The site on 1-acyl-sn-glycerol-3-phosphate acyltransferase from Ichthyobacterium seriolicida poses a mixed chemical problem. A helix rich in acidic side chains runs beside a strand and several nonpolar residues, and a binder has to compensate for the water it strips from any polar group it covers. The binder here is a 119-residue nanobody. All structures are predicted, and every statement about binding is computed from their interfaces rather than measured.

Target sequence: MNMKKCIGAIGLFLLGWKVDFKNIKNANGIIIGAPHTSNWDMPIGLFFIWRTGIKTKFLIKEYYTKSFFGFLFKWLGAIGVKRGEGIDNSSLIEDINTYLNSKKNAVIAIAPEGTRKRVEKWKTGFYRIAKKANKPVCLGYADYKKKIIGIGPIIKLTDSVEHDMTLIEEFYRDITPKNPDNFNPKIF

Starting nanobody: EVQLLESGGGLVQPGGSLRLSCAASGRISDALVMAWFRQAPGKERELVSEIRRDGRTNYADSVKGRFTISRDNSKNTLYLQMNSLKPEDTAVYYCNAYYLEDDILLPYWGQGTLVTVSS

Structure prediction before any mutation:
Amino acid sequence: MNMKKCIGAIGLFLLGWKVDFKNIKNANGIIIGAPHTSNWDMPIGLFFIWRTGIKTKFLIKEYYTKSFFGFLFKWLGAIGVKRGEGIDNSSLIEDINTYLNSKKNAVIAIAPEGTRKRVEKWKTGFYRIAKKANKPVCLGYADYKKKIIGIGPIIKLTDSVEHDMTLIEEFYRDITPKNPDNFNPKIF
Amino acid sequence: EVQLLESGGGLVQPGGSLRLSCAASGRISDALVMAWFRQAPGKERELVSEIRRDGRTNYADSVKGRFTISRDNSKNTLYLQMNSLKPEDTAVYYCNAYYLEDDILLPYWGQGTLVTVSS
């Protein structure tokens, strides 16, 4: 019996969220989660992952995985990422690539905004990781007006970064975040 | 479900101009992005230009300043005005539109129209 699935289902129900199951079985590669404007985005996203059974890990600052409660974050599926200028994450990126190719439906979740506050542009790490692994980008969303969480389009990346980011930007333009003033619809 | 029909291709001398048209069977104002792609012999298909629902445009560096994408929602038609054509612009040009239906991005492609720039 999968207790995470039960907890996820109860959590989403109590918070009033419905799951969009349309693309769940096809999810693989990188799931981005946007807009990210609220502390509630993380528990709702976690309940979604548990409810749907997507085999997902997610990236957080290494500080959290090495903290006093680091074992809890790792149990939840966190992978620590070193942050800072000049920091080499090449071995982590190779481990991510190996993980993404280890299972048909392996998924890594990334918040491309990097923060719940308004940003001028998204961080591009998710794009480079997906491109190197030759994996798609799944557009995870939580629409606070409709109270629906799901995976929207699954984007096979092209040779044009601008085109791929345009498609991503156009999808998220109509998604309602919890704090709209903290989301910049222009992502690049 | 959406059909795209390109027209306006042909043979033109270097420095000449052509205007490509793409007639759509579906409402183009509903498309998230419409675009022109081209594929030269032996090469992969590449983005030439794209236009969003709000009218913002993007151009490949190789055509910027020479090509202009536009659309006319009342005629349900996408256009590509190509000026100062070069032999390197020789390719099959494809009309492309992306629609979002039930959280799935659905690309539609035309059959292509050949543009040859040759003296």

Numbering is sequential along each chain and follows no antibody scheme. In the starting model, binder E50 and R52 make polar contacts with the target helix, while binder V33, Y98 and L105 gather around target L167. Each step edits the incumbent, the best design so far.

## Step 1: R56→Y + Y98→L

With R56→Y + Y98→L, the design ranks far worse than the start. Binder Y98, in CDR3, rests against target H163 and L167 in the incumbent, whereas R56, in CDR2, only grazes target E169 and E170. The variant cannot be placed reliably, so its contacts are unknown. Losing the aromatic ring is a plausible cause, but the two edits are not separated, and both are dropped.

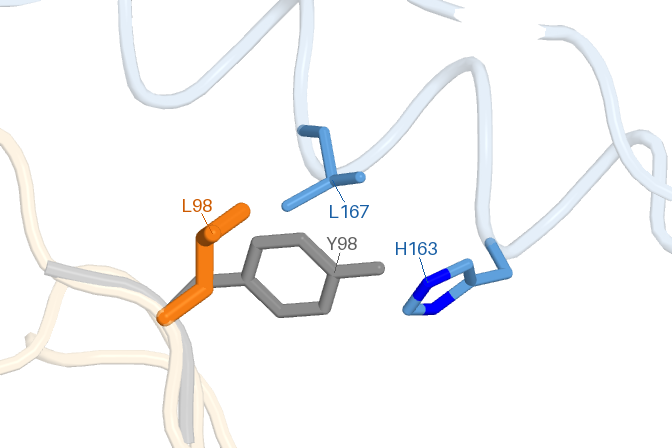
Y98→L, overlaid on the earlier pose beside target H163 and L167, with the old side chain gray, the new one orange and target residues blue. The close-ups each come from a single predicted structure, whose polar contacts are dashed; the description keeps to bonds found in a majority of the models.

## Step 2: V33→Y

The single edit V33→Y makes the modelled interaction much weaker. In the incumbent, this CDR1 valine sits against target T166 and L167; with tyrosine, no dependable binding mode emerges. The likely reading is that a small branched side chain fits close to the helix, where a phenol ring has too little room. V33 stays.

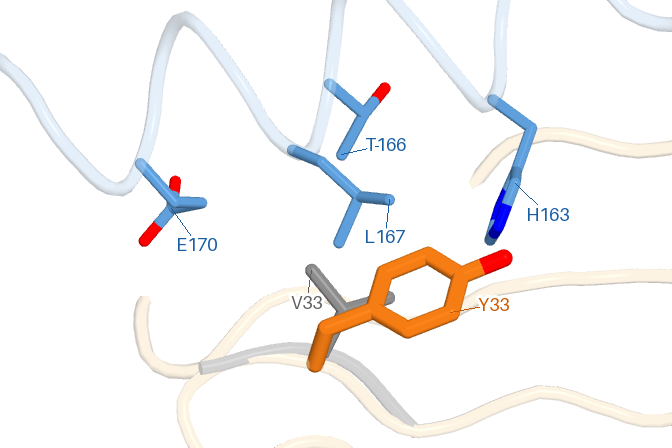
V33→Y, overlaid on the earlier pose, with target H163, T166, L167 and E170.

## Step 3: L32→S + E50→I

Predicted affinity falls sharply with L32→S + E50→I. Before the edits, L32 in CDR1 leans on target E170, and E50 in CDR2 hydrogen-bonds to target H163 and T166. Isoleucine cannot make those bonds, and serine offers little of leucine's nonpolar surface. The new complex is too uncertain to show which loss matters more, and the start remains the incumbent.

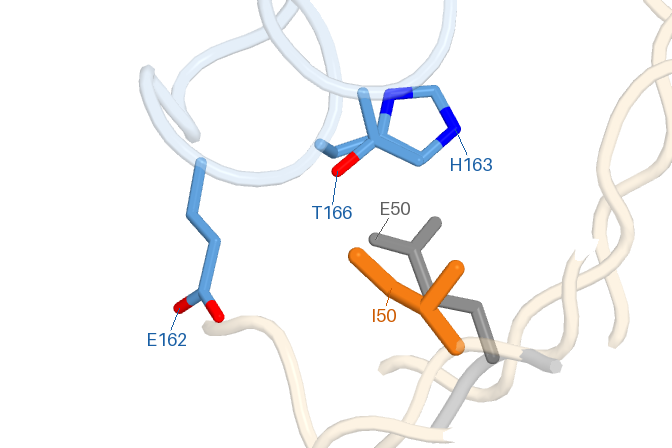
E50→I with target E162, H163 and T166.

## Step 4: Y98→F + L105→R

The CDR3 pair Y98→F + L105→R is predicted to bind worse. Both original residues touch target L167, and Y98 also meets target H163. Phenylalanine keeps the ring but loses the hydroxyl, while arginine brings a charge to a nonpolar contact. Either could be costly, and the variant has no trustworthy pose to settle the matter. Neither edit is kept.

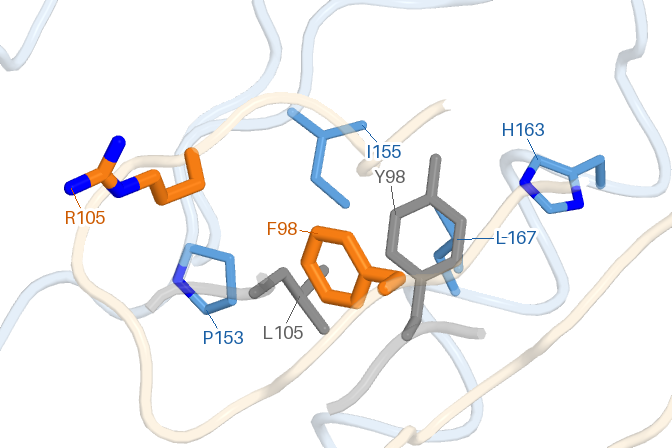
Y98→F + L105→R with target P153, I155, H163 and L167.

## Step 5: I104→T + L105→F

With I104→T + L105→F in CDR3, the modelled interaction gets stronger. Where the leucine reaches only target L167, F105 spreads across target L139, P153, I155, L167 and F171, a hydrophobic patch joining strands and helix. Binder position 104 stays peripheral, trading a faint contact with target N23 for one with P153. The ring's broader coverage probably explains the gain, although the edits are not tested apart. Both carry forward into the new incumbent.

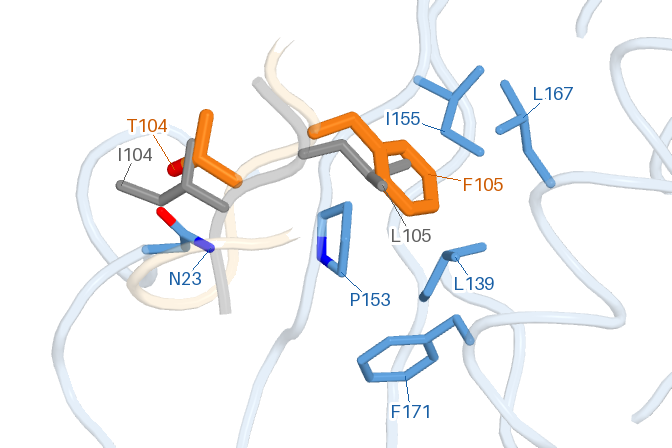
I104→T + L105→F with target N23, L139, P153, I155, L167 and F171.

## Step 6: V33→I + F105→L

V33→I + F105→L ranks far worse than the new incumbent. The edits take the ring off the target's hydrophobic patch and add a carbon to the binder side chain facing target T166 and L167. No reliable pose remains. Since the starting design docks with leucine at 105, crowding at position 33 may contribute, as suspected for tyrosine, but this pair cannot establish it. Both edits are discarded.

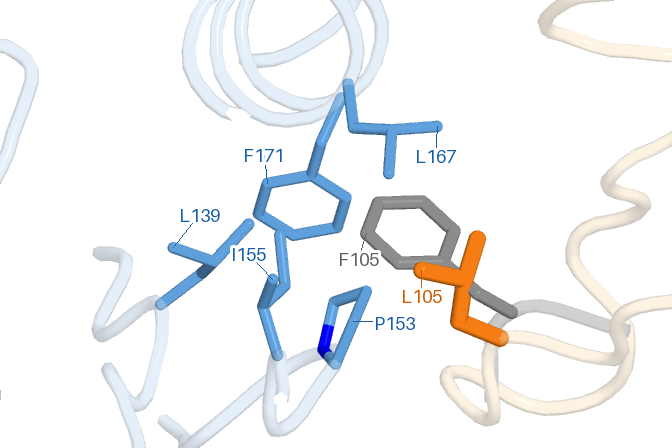
F105→L with target L139, P153, I155, L167 and F171.

## Step 7: R56→K

After R56→K, predicted affinity falls. In the current incumbent, binder R56 forms a salt bridge with target E169. Lysine keeps the positive charge but finds no lasting partner, and a new contact between binder L47 and target H163 does not make up the difference. Arginine's longer reach and forked hydrogen-bonding group seem to matter beyond charge alone, and R56 is retained.

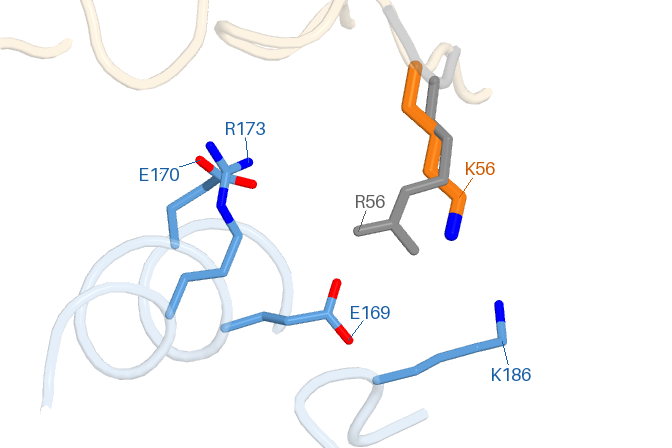
R56→K with target E169, E170, R173 and K186.

## Step 8: R56→M

The R56→M variant is predicted to bind worse. Methionine is long but neutral, so the bridge to target E169 disappears with no stable contact in its place. Binder R52 also ends up near target K186, a pairing of like charges. Taken with lysine, this suggests that neither a flexible chain nor a charge is enough to replace arginine here. The incumbent stands.

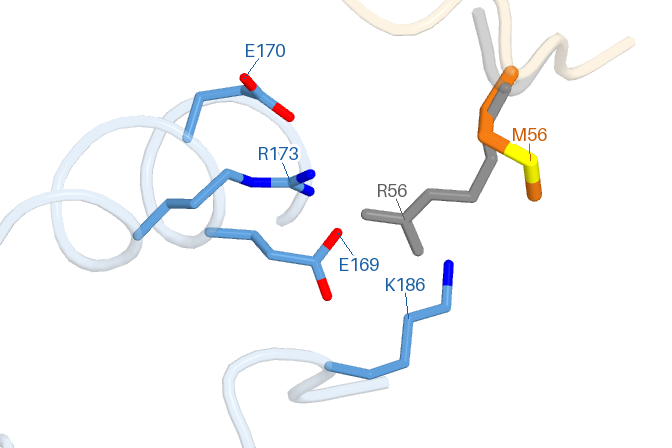
R56→M with target E169, E170, R173 and K186.

## Step 9: R52→Q

R52→Q, in CDR2, leaves predicted affinity about unchanged. The arginine hydrogen-bonds to target T166, lies against T166, E170 and F188, and forms salt bridges with E169 and E170. Glutamine keeps only the packing against T166.

The pose also shifts. Binder L32 gains target L167, binder V33 exchanges target T166 for H163, and binder F37 reaches target S160. Binder R53 loses its hydrogen bond to the backbone of target E170, while binder E44 escapes the like charge of target D159. These changes may offset the lost bridges, so a well-connected residue need not be indispensable. With no clear gain, the incumbent keeps R52.

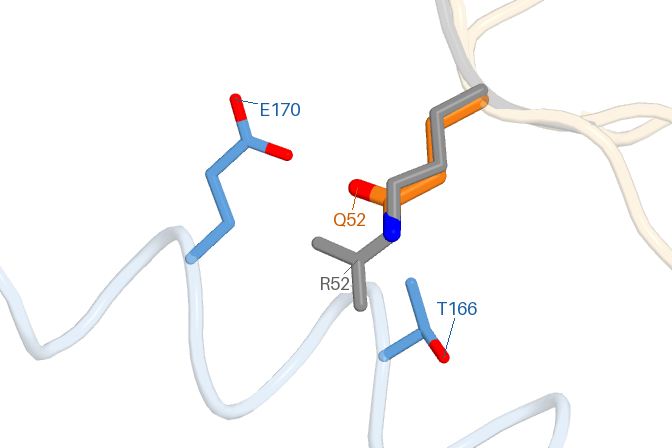
R52→Q with target T166 and E170, the old binder overlaid on the new pose.

## Step 10: L32→S

On its own, L32→S makes the modelled interaction weaker. Leucine and serine both only brush target E170, so their direct contacts do not explain the result. Elsewhere, binder F105 loses touch with target L139, which hints that bulk at position 32 helps seat the neighbouring loop. The edit is dropped.

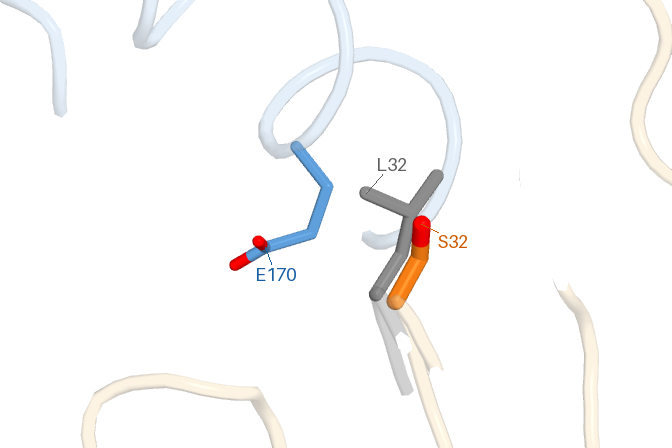
L32→S with target E170.

## Step 11: Y98→K + F105→A

Y98→K + F105→A sends predicted affinity steeply down. In the incumbent, binder Y98 covers target H163 and L167, and F105 covers the adjoining hydrophobic patch. Without these rings, the binder has no credible placement. Alanine presumably leaves the patch exposed while lysine puts a charge beside it, though their shares of the loss are unknown. Both aromatics stay.

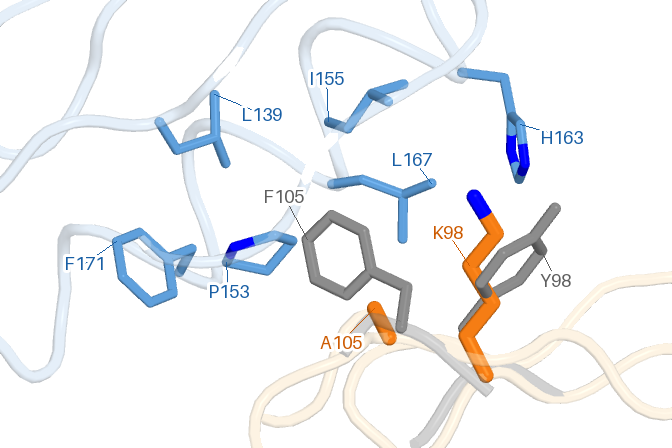
Y98→K + F105→A, overlaid on the earlier pose, with target L139, P153, I155, H163, L167 and F171.

## Step 12: R53→G

The design carrying R53→G ranks far worse. This CDR2 arginine forms salt bridges with target E170 and D174 and hydrogen-bonds to the E170 backbone. Glycine has no side chain to do that work and may also loosen the loop, either of which could explain why the variant's position is so uncertain. The incumbent is unchanged.

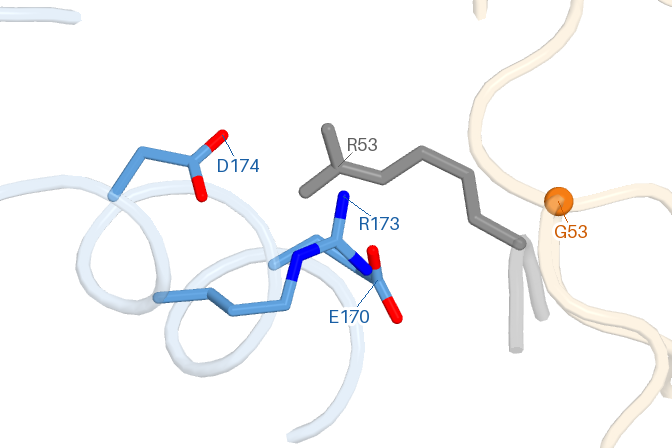
R53→G with target E170, R173 and D174.

## Step 13: R53→K + L100→F

The modelled interaction gets weaker with R53→K + L100→F. Lysine holds none of the arginine's contacts with target E170 and D174, while F100 in CDR3 meets the same target residues as leucine, P153 and F171. Binder L32 and R56 pick up packing and a salt bridge, respectively, with target E170, but binder R52 loses its hydrogen bond to target T166. The contact changes point toward position 53 without clearing position 100. Neither edit carries forward.

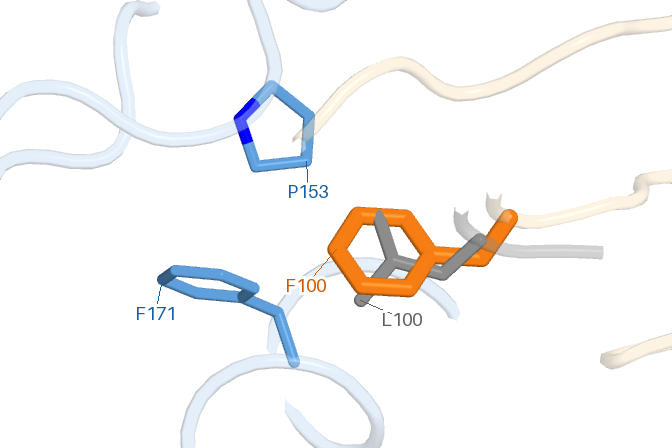
L100→F with target P153 and F171.

## Step 14: L32→W

With L32→W, the nanobody is predicted to bind far better. Leucine only skims target E170, whereas tryptophan lies against both L167 and E170. Its broad indole ring plausibly suits the surface formed by a leucine and the methylene groups of a glutamate.

The binder shifts as well: its V33 gains target H163, its F37 gains target S160, and its R56 forms a salt bridge with target E170. The like-charge approach of binder E44 to target D159 disappears, as do the hydrogen bonds from binder R52 to target T166 and from binder R53 to the target E170 backbone. The benefit of this one edit may therefore combine direct packing with a better overall fit. The variant becomes the incumbent.

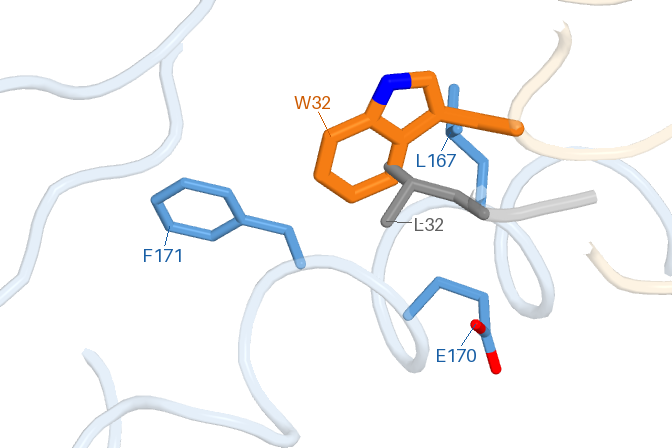
L32→W with target L167, E170 and F171.

## Step 15: R52→I + D54→N

The CDR2 pair R52→I + D54→N ranks about level with the incumbent. Isoleucine keeps the packing against target T166 and E170 but gives up the salt bridges to E169 and E170. Asparagine loses the aspartate's bridge to target R173 and makes only glancing contacts. Meanwhile, binder W32 reaches target F171, and binder R53 pairs with target E170 while nearing the like charge of R173. Gains and losses appear to cancel, and the edits are not adopted.

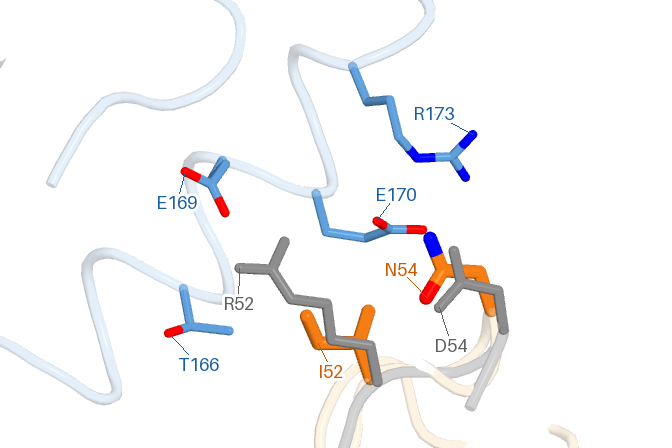
R52→I + D54→N with target T166, E169, E170 and R173.

## The resulting design

The best design is the incumbent from step 14, carrying L32→W + I104→T + L105→F. It ranks far better than the start, and its interface is predicted with confidence.

Final nanobody: EVQLLESGGGLVQPGGSLRLSCAASGRISDAWVMAWFRQAPGKERELVSEIRRDGRTNYADSVKGRFTISRDNSKNTLYLQMNSLKPEDTAVYYCNAYYLEDDTFLPYWGQGTLVTVSS

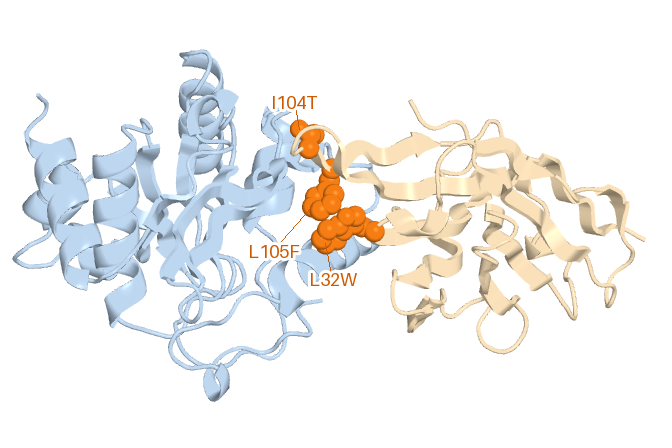
The whole final complex, with the target pale blue, the binder pale orange and the side chains that differ from the start as orange spheres.

## What this target wants

The predictions favor aromatic coverage around target L167. Binder W32 lies on the helix and gives the clearest gain from a single edit. Binder F105, introduced together with T104, covers target L139, P153, I155 and L167, while its backbone hydrogen-bonds to that of target I154 and K156. Binder Y98 combines packing against target H163 and L167 with hydrogen bonds to D164 and the backbone of K156 and T158.

Around this core, the models favor a small nonpolar side chain at binder position 33 and arginine at 56, facing the acidic helix. Binder E50 keeps its hydrogen bonds to target H163 and T166, although it is never edited alone. Arginine at 53 is preferred in the earlier pose, but makes no steady contact in the final one. Position 52 is more forgiving, accepting glutamine, or isoleucine alongside N54, with little predicted change.

On the binder, the predictions argue against a bulky ring at 33, serine at 32, glycine at 53, and stripping the aromatics from 98 and 105 or placing charges there. They also caution against treating lysine as an equivalent of arginine opposite this acidic helix.